# Reshaping a minibinder against a YybH family protein

The starting design is a 66-residue minibinder with three helices, two of which rest against a YybH family protein from Micrococcales.

Target sequence: MASRQRRREIKEHTPAARALADLIGATNTHDFDMVSPLLAPDVVYHFTDETVRGRAAAREYFERTWHTVRDEEYGIEDVEWLVSSEATAVASYRFVWRGIIDGLPRSGSGRATNVFVRAAENRWLLAHEHLSPEPGAT

Starting binder sequence: DLYRRARRLLRRMRRVAERARDEEVREKVERRIDFLEYVTENSDDLRLLRDLYRANEEYLREVERQ

Structure prediction before any mutation:
């Protein structure tokens, strides 16, 4: 099961797929200086609780979250590429996270849509992320 | 060559992590190492790699200066 899934994901090594993977890795550094180069300058995030625009506002949101959720681990699964063109790529996936809030283990999940745009040769940047809660939550 | 720069940077970062007295500093440096190893091995975006290596070289100067 796991090796077939990994092989399939490896076979789909597009520049946008690498940008998504890099973005997840950067996010897990808990350091916005690692995330920022992967974002379009005018990036838009529709988080479940707030909308932010631009890298400066995104930094404030991420830093608040990392401060609140200690030792956060963020991951994605069930990635589906809805659009894959020379200039634009759109992914849909389930996000999952875990961490420590007020000394207690916490976790959560939801769904995400990401729009990546090609800024240069092999340089793909996140332009838009939209998150929604898991279906049927509360 | 970019990959030689990466190897030098990562070796320096590992030394900083090994010598860190503050656990929070050690953990932050270790997370950066993991990410840099990953992107160096997998990314074809040479501009991204240069930007990341520069950012981390600057970060290490600040950490070592304290």
């Amino acid at each position: 099961m796991a090796s077939r899934q990994r092989r399939r994901e490896i076979k789909e090594h597009t520049p946008a797929a690498r940008a998504l993977a890099d973005l997840i890795g950067a996010t897990n550094t808990h350091d916005f200086d690692m995330v920022s180069p992967l974002l379009a300058p005018d990036v838009v995030y529709h988080f479940t609780d707030e909308t932010v625009r631009g890298r400066a506002a995104a930094r404030e949101y991420f830093e608040r979250t990392w401060h609140t959720v200690r030792d956060e681990e963020y991951g994605i699964e069930d990635v589906e590429w809805l659009v894959s063109s020379e200039a634009t790529a759109v992914a849909s996936y389930r996000f999952v996270w875990r961490g420590i809030i007020d000394g207690l283990p916490r976790s959560g999940s939801g769904r995400a849509t990401n729009v990546f745009v090609r800024a240069a040769e092999n340089r793909w940047l996140l332009a838009h992320e939209h998150l929604s809660p898991e279906p049927g939550a509360t | 060559d970019l990959y030689r720069r990466a190897r030098r940077l990562l070796r320096r970062m590992r030394r900083v992590a090994e010598r860190a007295r503050d656990e929070e500093v050690r953990e932050k440096v270790e997370r950066r190492i993991d990410f840099l190893e990953y992107v160096t091995e997998n990314s074809d975006d040479l501009r991204l790699l240069r930007d990341l290596y520069r950012a981390n070289e600057e970060y290490l100067r600040e950490v070592e200066r304290q």

On the binder's second helix, F35 lies against target D22, G25, A26, T29 and M34. From the third, L48 meets target L38, while L52 and N56 meet target M34. Binder R31 and R32 form salt bridges with target E73 and D31, respectively, and binder D45 and D51 both pair with target R123.

All structures and binding outcomes here are predictions, with no affinity measurements behind them. Each candidate is made from the running best and compared with it.

## K28→R/F35→H

Binder K28 grazes target H30, and F35 covers the patch around target G25 and A26. Computed binding falls sharply. R28 brushes target D31, while H35 occupies the same patch and hydrogen-bonds to the backbone of target A26. Binder R31 loses its salt bridge. A smaller, more polar ring may suit this surface poorly.

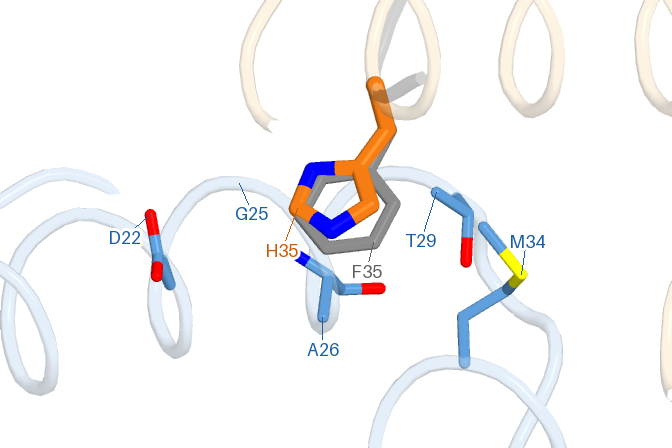
F35→H beside target D22, G25, A26, T29 and M34, with the old side chain gray, the new one orange and target residues blue. Here and below, any dashes link polar atoms that lie close in one sampled model; only those that persist from model to model count as bonds in the text.

## K28→R/R31→K

Binder K28 lies at the interface's edge, while R31 touches target T29 and H30, the N28 backbone and E73. Computed binding holds about level. R28 pairs with target D31, and K31 keeps T29 and hydrogen-bonds to H30. Since K28→R is tolerated here, F35→H is the likelier cause of the previous drop.

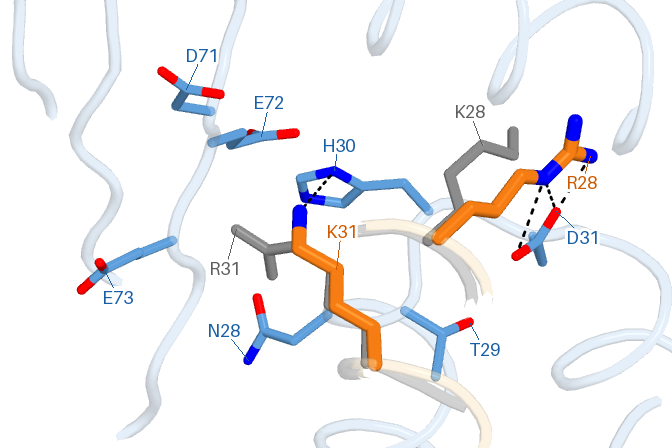
K28→R/R31→K near target T29, H30, D31 and E73.

## R31→T/R47→F

Binder R31 reaches from target N28 to E73, and R47 skims target R123. Computed binding goes down. T31 retains only target T29, while F47 lies against target E121 and R123. Lost polar contacts or an aromatic ring among charged residues could be responsible.

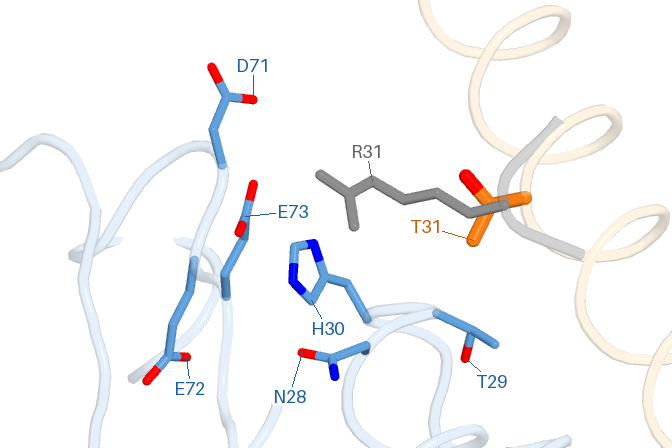
R31→T near target N28, T29, H30 and E73.

## R32→A/L48→A

Binder R32 pairs with target D31, and L48 rests on target L38. Computed binding drops steeply, and no reliable placement emerges. Alanine can supply neither the charge nor the nonpolar bulk, so either loss may matter.

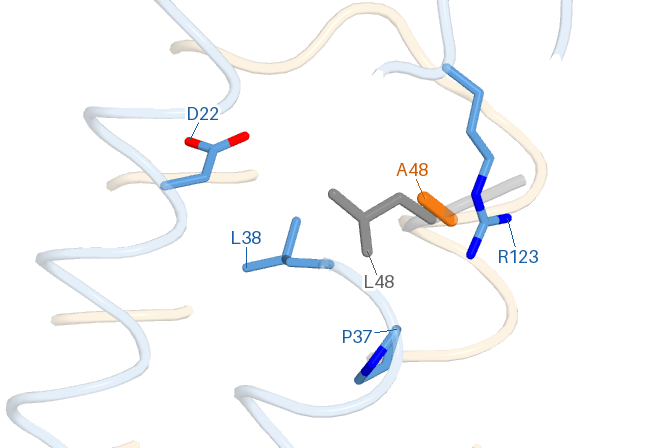
L48→A, overlaid on the starting pose, near target P37 and L38.

## R32→Y/F35→I

These changes replace the binder arginine paired with target D31 and the ring over target G25 and A26. The result is a large fall in computed binding, with the binder's position unresolved. Tyrosine cannot form the salt bridge, and branched isoleucine probably covers the target helix less well than a flat ring.

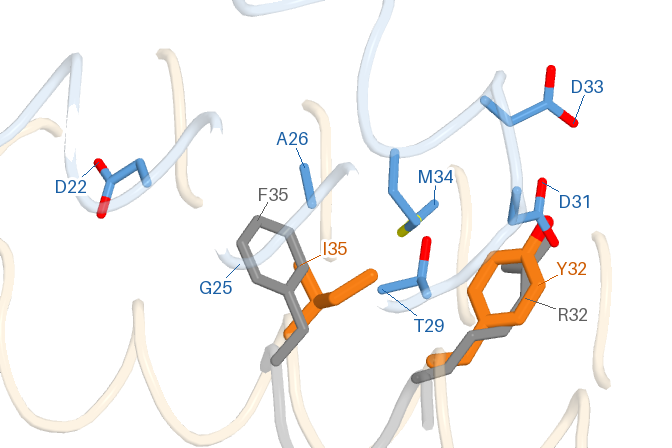
R32→Y/F35→I, overlaid on the starting pose, near target G25, A26, D31 and M34.

## F35→Q/L48→V

Binder F35 spans target D22 to M34, and L48 touches target L38. Computed binding goes far down, leaving no dependable model of the complex. Glutamine is polar and valine is shorter than leucine, so both plausibly weaken nonpolar packing.

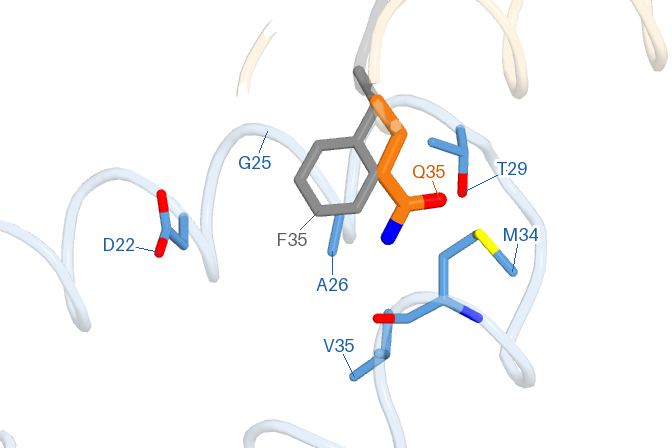
F35→Q, overlaid on the starting pose, near target G25, A26, T29 and M34.

## L48→F/L52→F

The two binder leucines contact target L38 and M34, respectively. With phenylalanines in their place, computed binding declines sharply. The rings keep those partners and binder Y38 gains a hydrogen bond to target D22, but the salt bridges of binder R31 and D51 disappear. Extra bulk may shift how the helices sit.

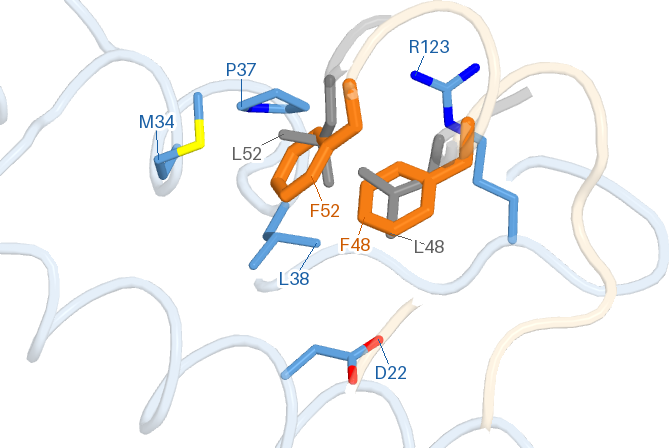
L48→F/L52→F beside target M34, P37 and L38.

## R31→Q/L52→F

Binder R31 pairs with target E73, and L52 leans on target M34. Computed binding is much lower, and the binder finds no trustworthy position. L52→F is shared with the previous candidate, suggesting a poor fit for the ring, though R31→Q may contribute.

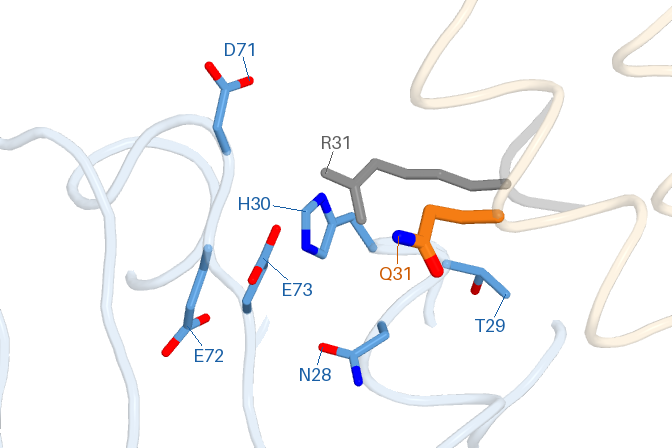
R31→Q near target N28, T29, H30 and E73.

## D44→L/D45→A

In the binder loop before the third helix, D44 has no lasting target contact, while D45 pairs with target R123. Computed binding plunges, and the arrangement of the complex becomes uncertain. Losing the salt bridge is a plausible cause, as is disturbing the loop's shape.

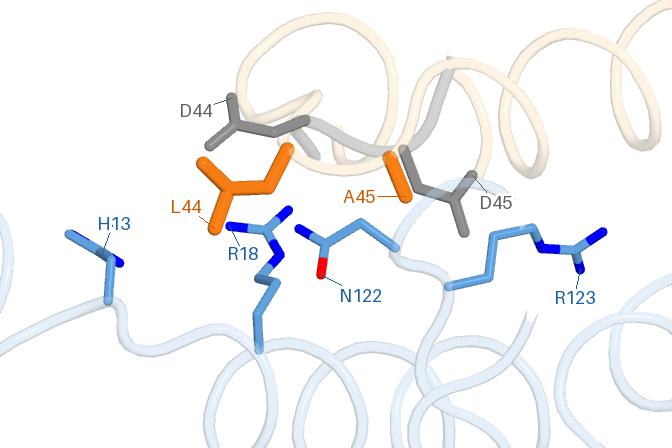
D44→L/D45→A near target R18, N122 and R123.

## R47→G/R50→Q

On the binder's third helix, R47 grazes target R123 and R50 makes no steady contact. Computed binding goes up, and this candidate becomes the running best.

The G47 backbone hydrogen-bonds to target R123, while Q50 stays clear of the target. Removing positive charge near that arginine may ease repulsion, and glycine may let it approach the backbone. The gain comes even though binder R31 loses its bonds to target N28 and E73, and binder N42 its hydrogen bond to target R18.

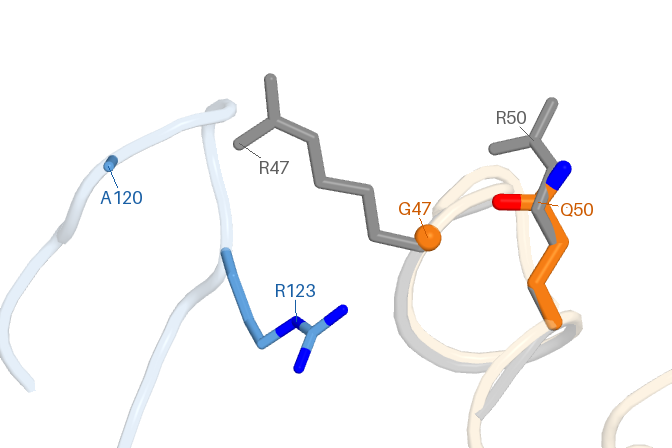
R47→G/R50→Q near target A120 and R123.

## Y38→D/A55→I

In the running best, binder Y38 hydrogen-bonds to target R18, and A55 lightly touches target M34. Computed binding rises, so both changes join G47 and Q50 in the new running best.

Binder D38 forms a salt bridge with target R18, although it also lies near the like-charged target D22. I55 brushes target D33, M34 and P37. The charge pair and the added nonpolar surface may both help, and their effects cannot be separated.

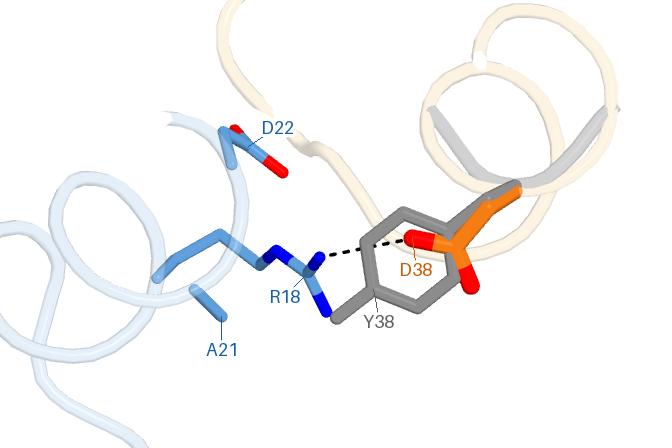
Y38→D beside target R18, A21 and D22.

## R8→G/I33→V

Neither R8, on the binder's first helix, nor I33, on its second, holds a target contact. Computed binding stays about the same, and the changes are not kept. The new residues also make no steady contact, which probably explains the tolerance.

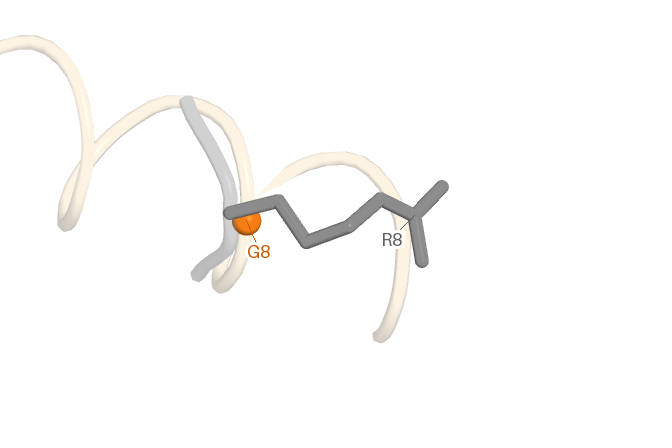
R8→G, with no target residue close enough to draw.

## L10→I/E58→A

Binder L10 and E58, on the first and third helices, have no regular target partners. There is little movement in computed binding, and the running best stands. I10 and A58 likewise stay out of the interface.

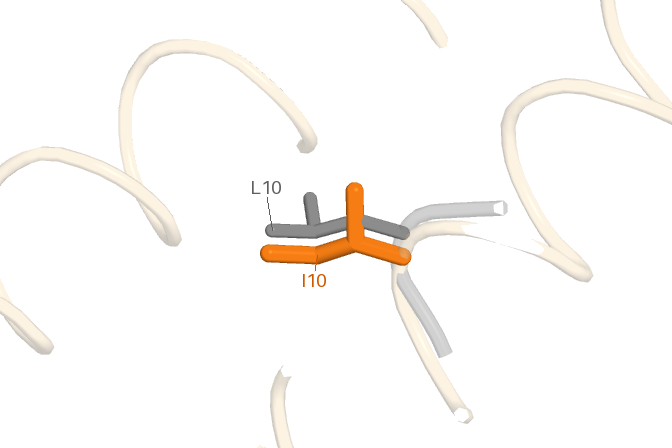
L10→I, with no target residue within drawing range.

## L48→E/N56→V

Binder L48 now rests on target P37 and L38, and N56 on target M34. Computed binding decreases. V56 keeps its partner, and E48 still touches target L38 but also presses against target D22. Putting a carboxylate on a nonpolar patch, next to another acid, is the likely cost.

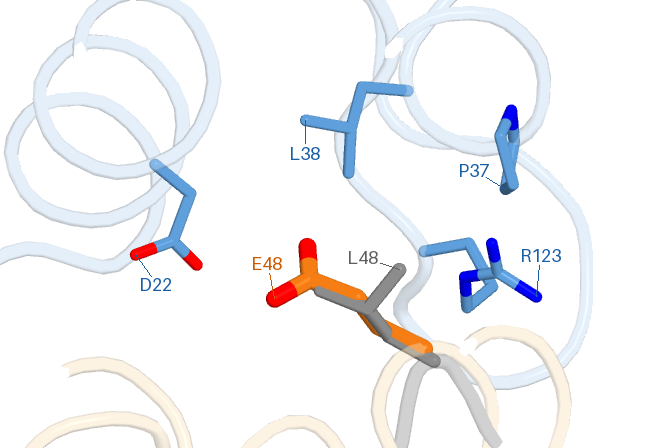
L48→E beside target D22, P37 and L38.

## G47→W/I55→H

Binder G47 lies just within reach of target R123, and I55 skims target D33, M34 and P37. Computed binding sinks a long way. W47 contacts target E121 and R123, hydrogen-bonding to the former, and H55 hydrogen-bonds to target D31. The new contacts do not explain the fall, though binder V39 leaves target D22, hinting that the larger groups displace the binder.

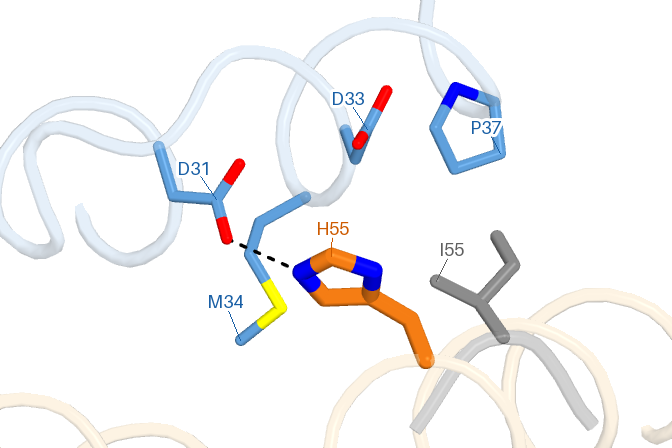
I55→H beside target D31, D33, M34 and P37.

## R32→K/L52→T

Binder R32 now bridges target D31 and D33 and, like L52, touches target M34. A large decline in computed binding follows. K32 pairs only with D31, T52 still meets M34, and binder K28 loses its salt bridge. Lysine probably cannot match arginine's broad charged tip, while threonine offers methionine less nonpolar surface.

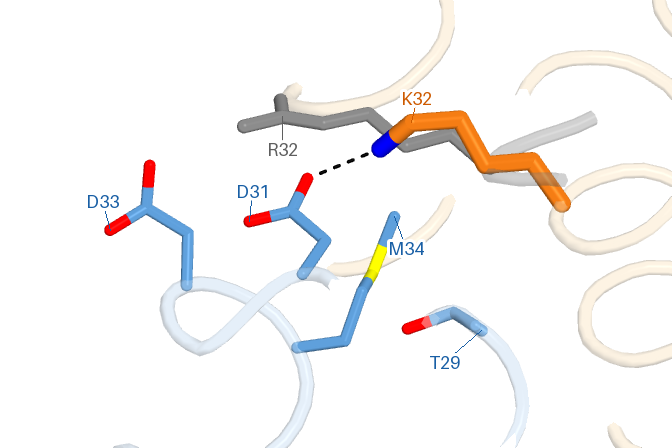
R32→K beside target D31, D33 and M34.

## G47→E/L48→Q

Binder G47 borders target R123, and L48 covers target P37 and L38. Computed binding goes down markedly. E47 forms no salt bridge with R123, and Q48 only grazes its target neighbors. The loosened packing fits a preference for leucine at binder position 48, although losing glycine may also count.

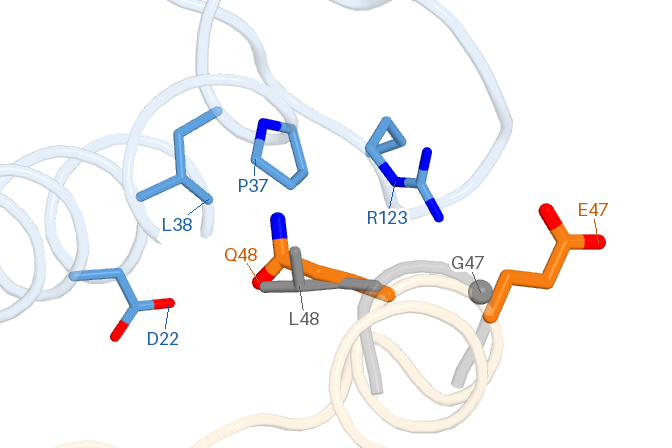
G47→E/L48→Q near target P37, L38 and R123.

## I55→M/N56→L

Binder I55 lightly contacts target D33, M34 and P37, and N56 rests on M34. Computed binding moves down. M55 engages those residues more fully and L56 keeps M34, but binder R32 leaves M34, V39 leaves target D22, and K28 loses its salt bridge. Closer packing here may come at the expense of the second helix.

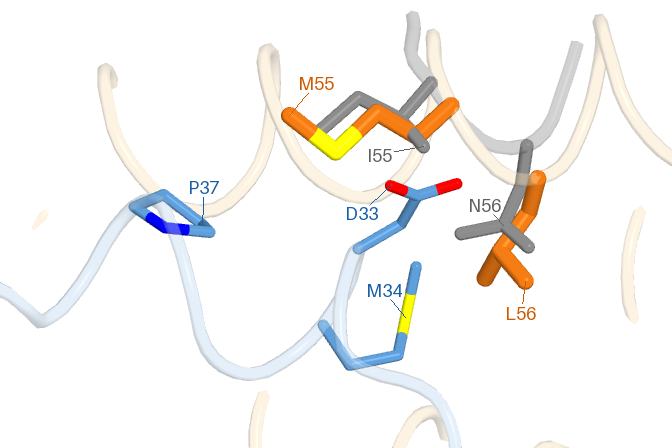
I55→M/N56→L beside target D33, M34 and P37.

## E24→R/R31→L

Binder E24 now only skims target R70, while R31 touches target T29 and H30 and again bonds to the N28 backbone. Computed binding is essentially unchanged, and the running best remains. R24 sits near the like-charged R70, and L31 keeps only T29, suggesting that polar contacts at this edge contribute little.

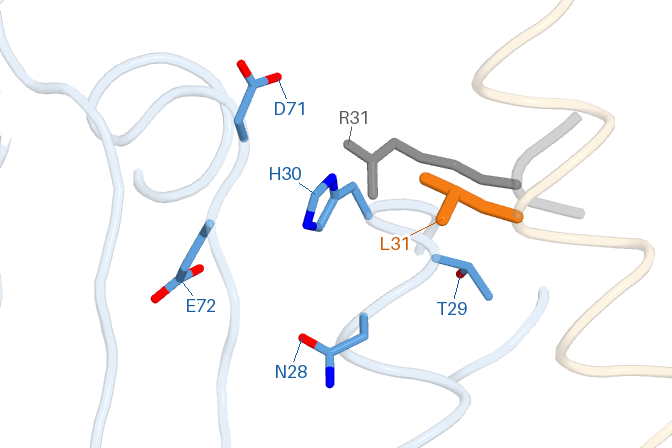
R31→L near target N28, T29 and H30.

## The design with Y38→D/R47→G/R50→Q/A55→I

The best design overall carries these four changes. Its computed binding is far above that of the start, and its interface is confidently predicted.

Final binder sequence: DLYRRARRLLRRMRRVAERARDEEVREKVERRIDFLEDVTENSDDLGLLQDLYRINEEYLREVERQ

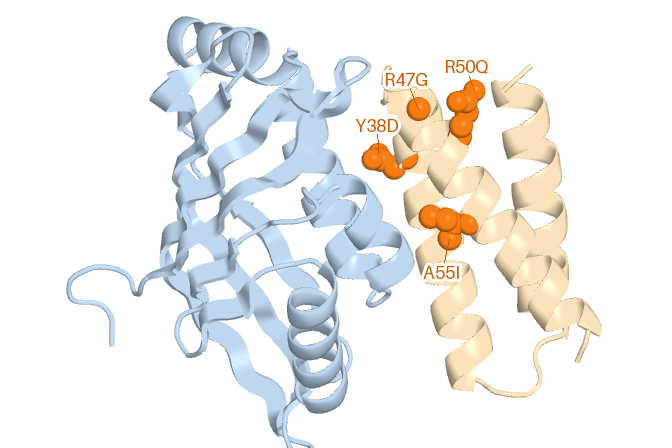
The final complex, with the target pale blue, the binder pale orange and side chains that differ from the start shown as orange spheres.

## What this target wants

The predictions favor a closely fitted nonpolar center: phenylalanine at binder position 35 over target G25, A26 and T29, leucine at 48 against target P37 and L38, and leucine at 52 against target M34. Every candidate altering these residues lowers computed binding, whether the replacement is smaller, bulkier or more polar. Because changes come in pairs, each position's importance remains an inference.

Around that center, the predictions favor complementary charge: binder R32 facing target D31 and D33, binder D45 and D51 facing target R123, and binder D38 facing target R18. Glycine at binder 47 and glutamine at 50 belong to the preferred combination, as do isoleucine at 55 and asparagine at 56. Binder positions 24, 28 and 31 accept some variation, as do the tested positions outside the interface.

The predictions argue against aromatic bulk at binder 47, an acid at 48, and trading a well-fitted central side chain for an extra hydrogen bond.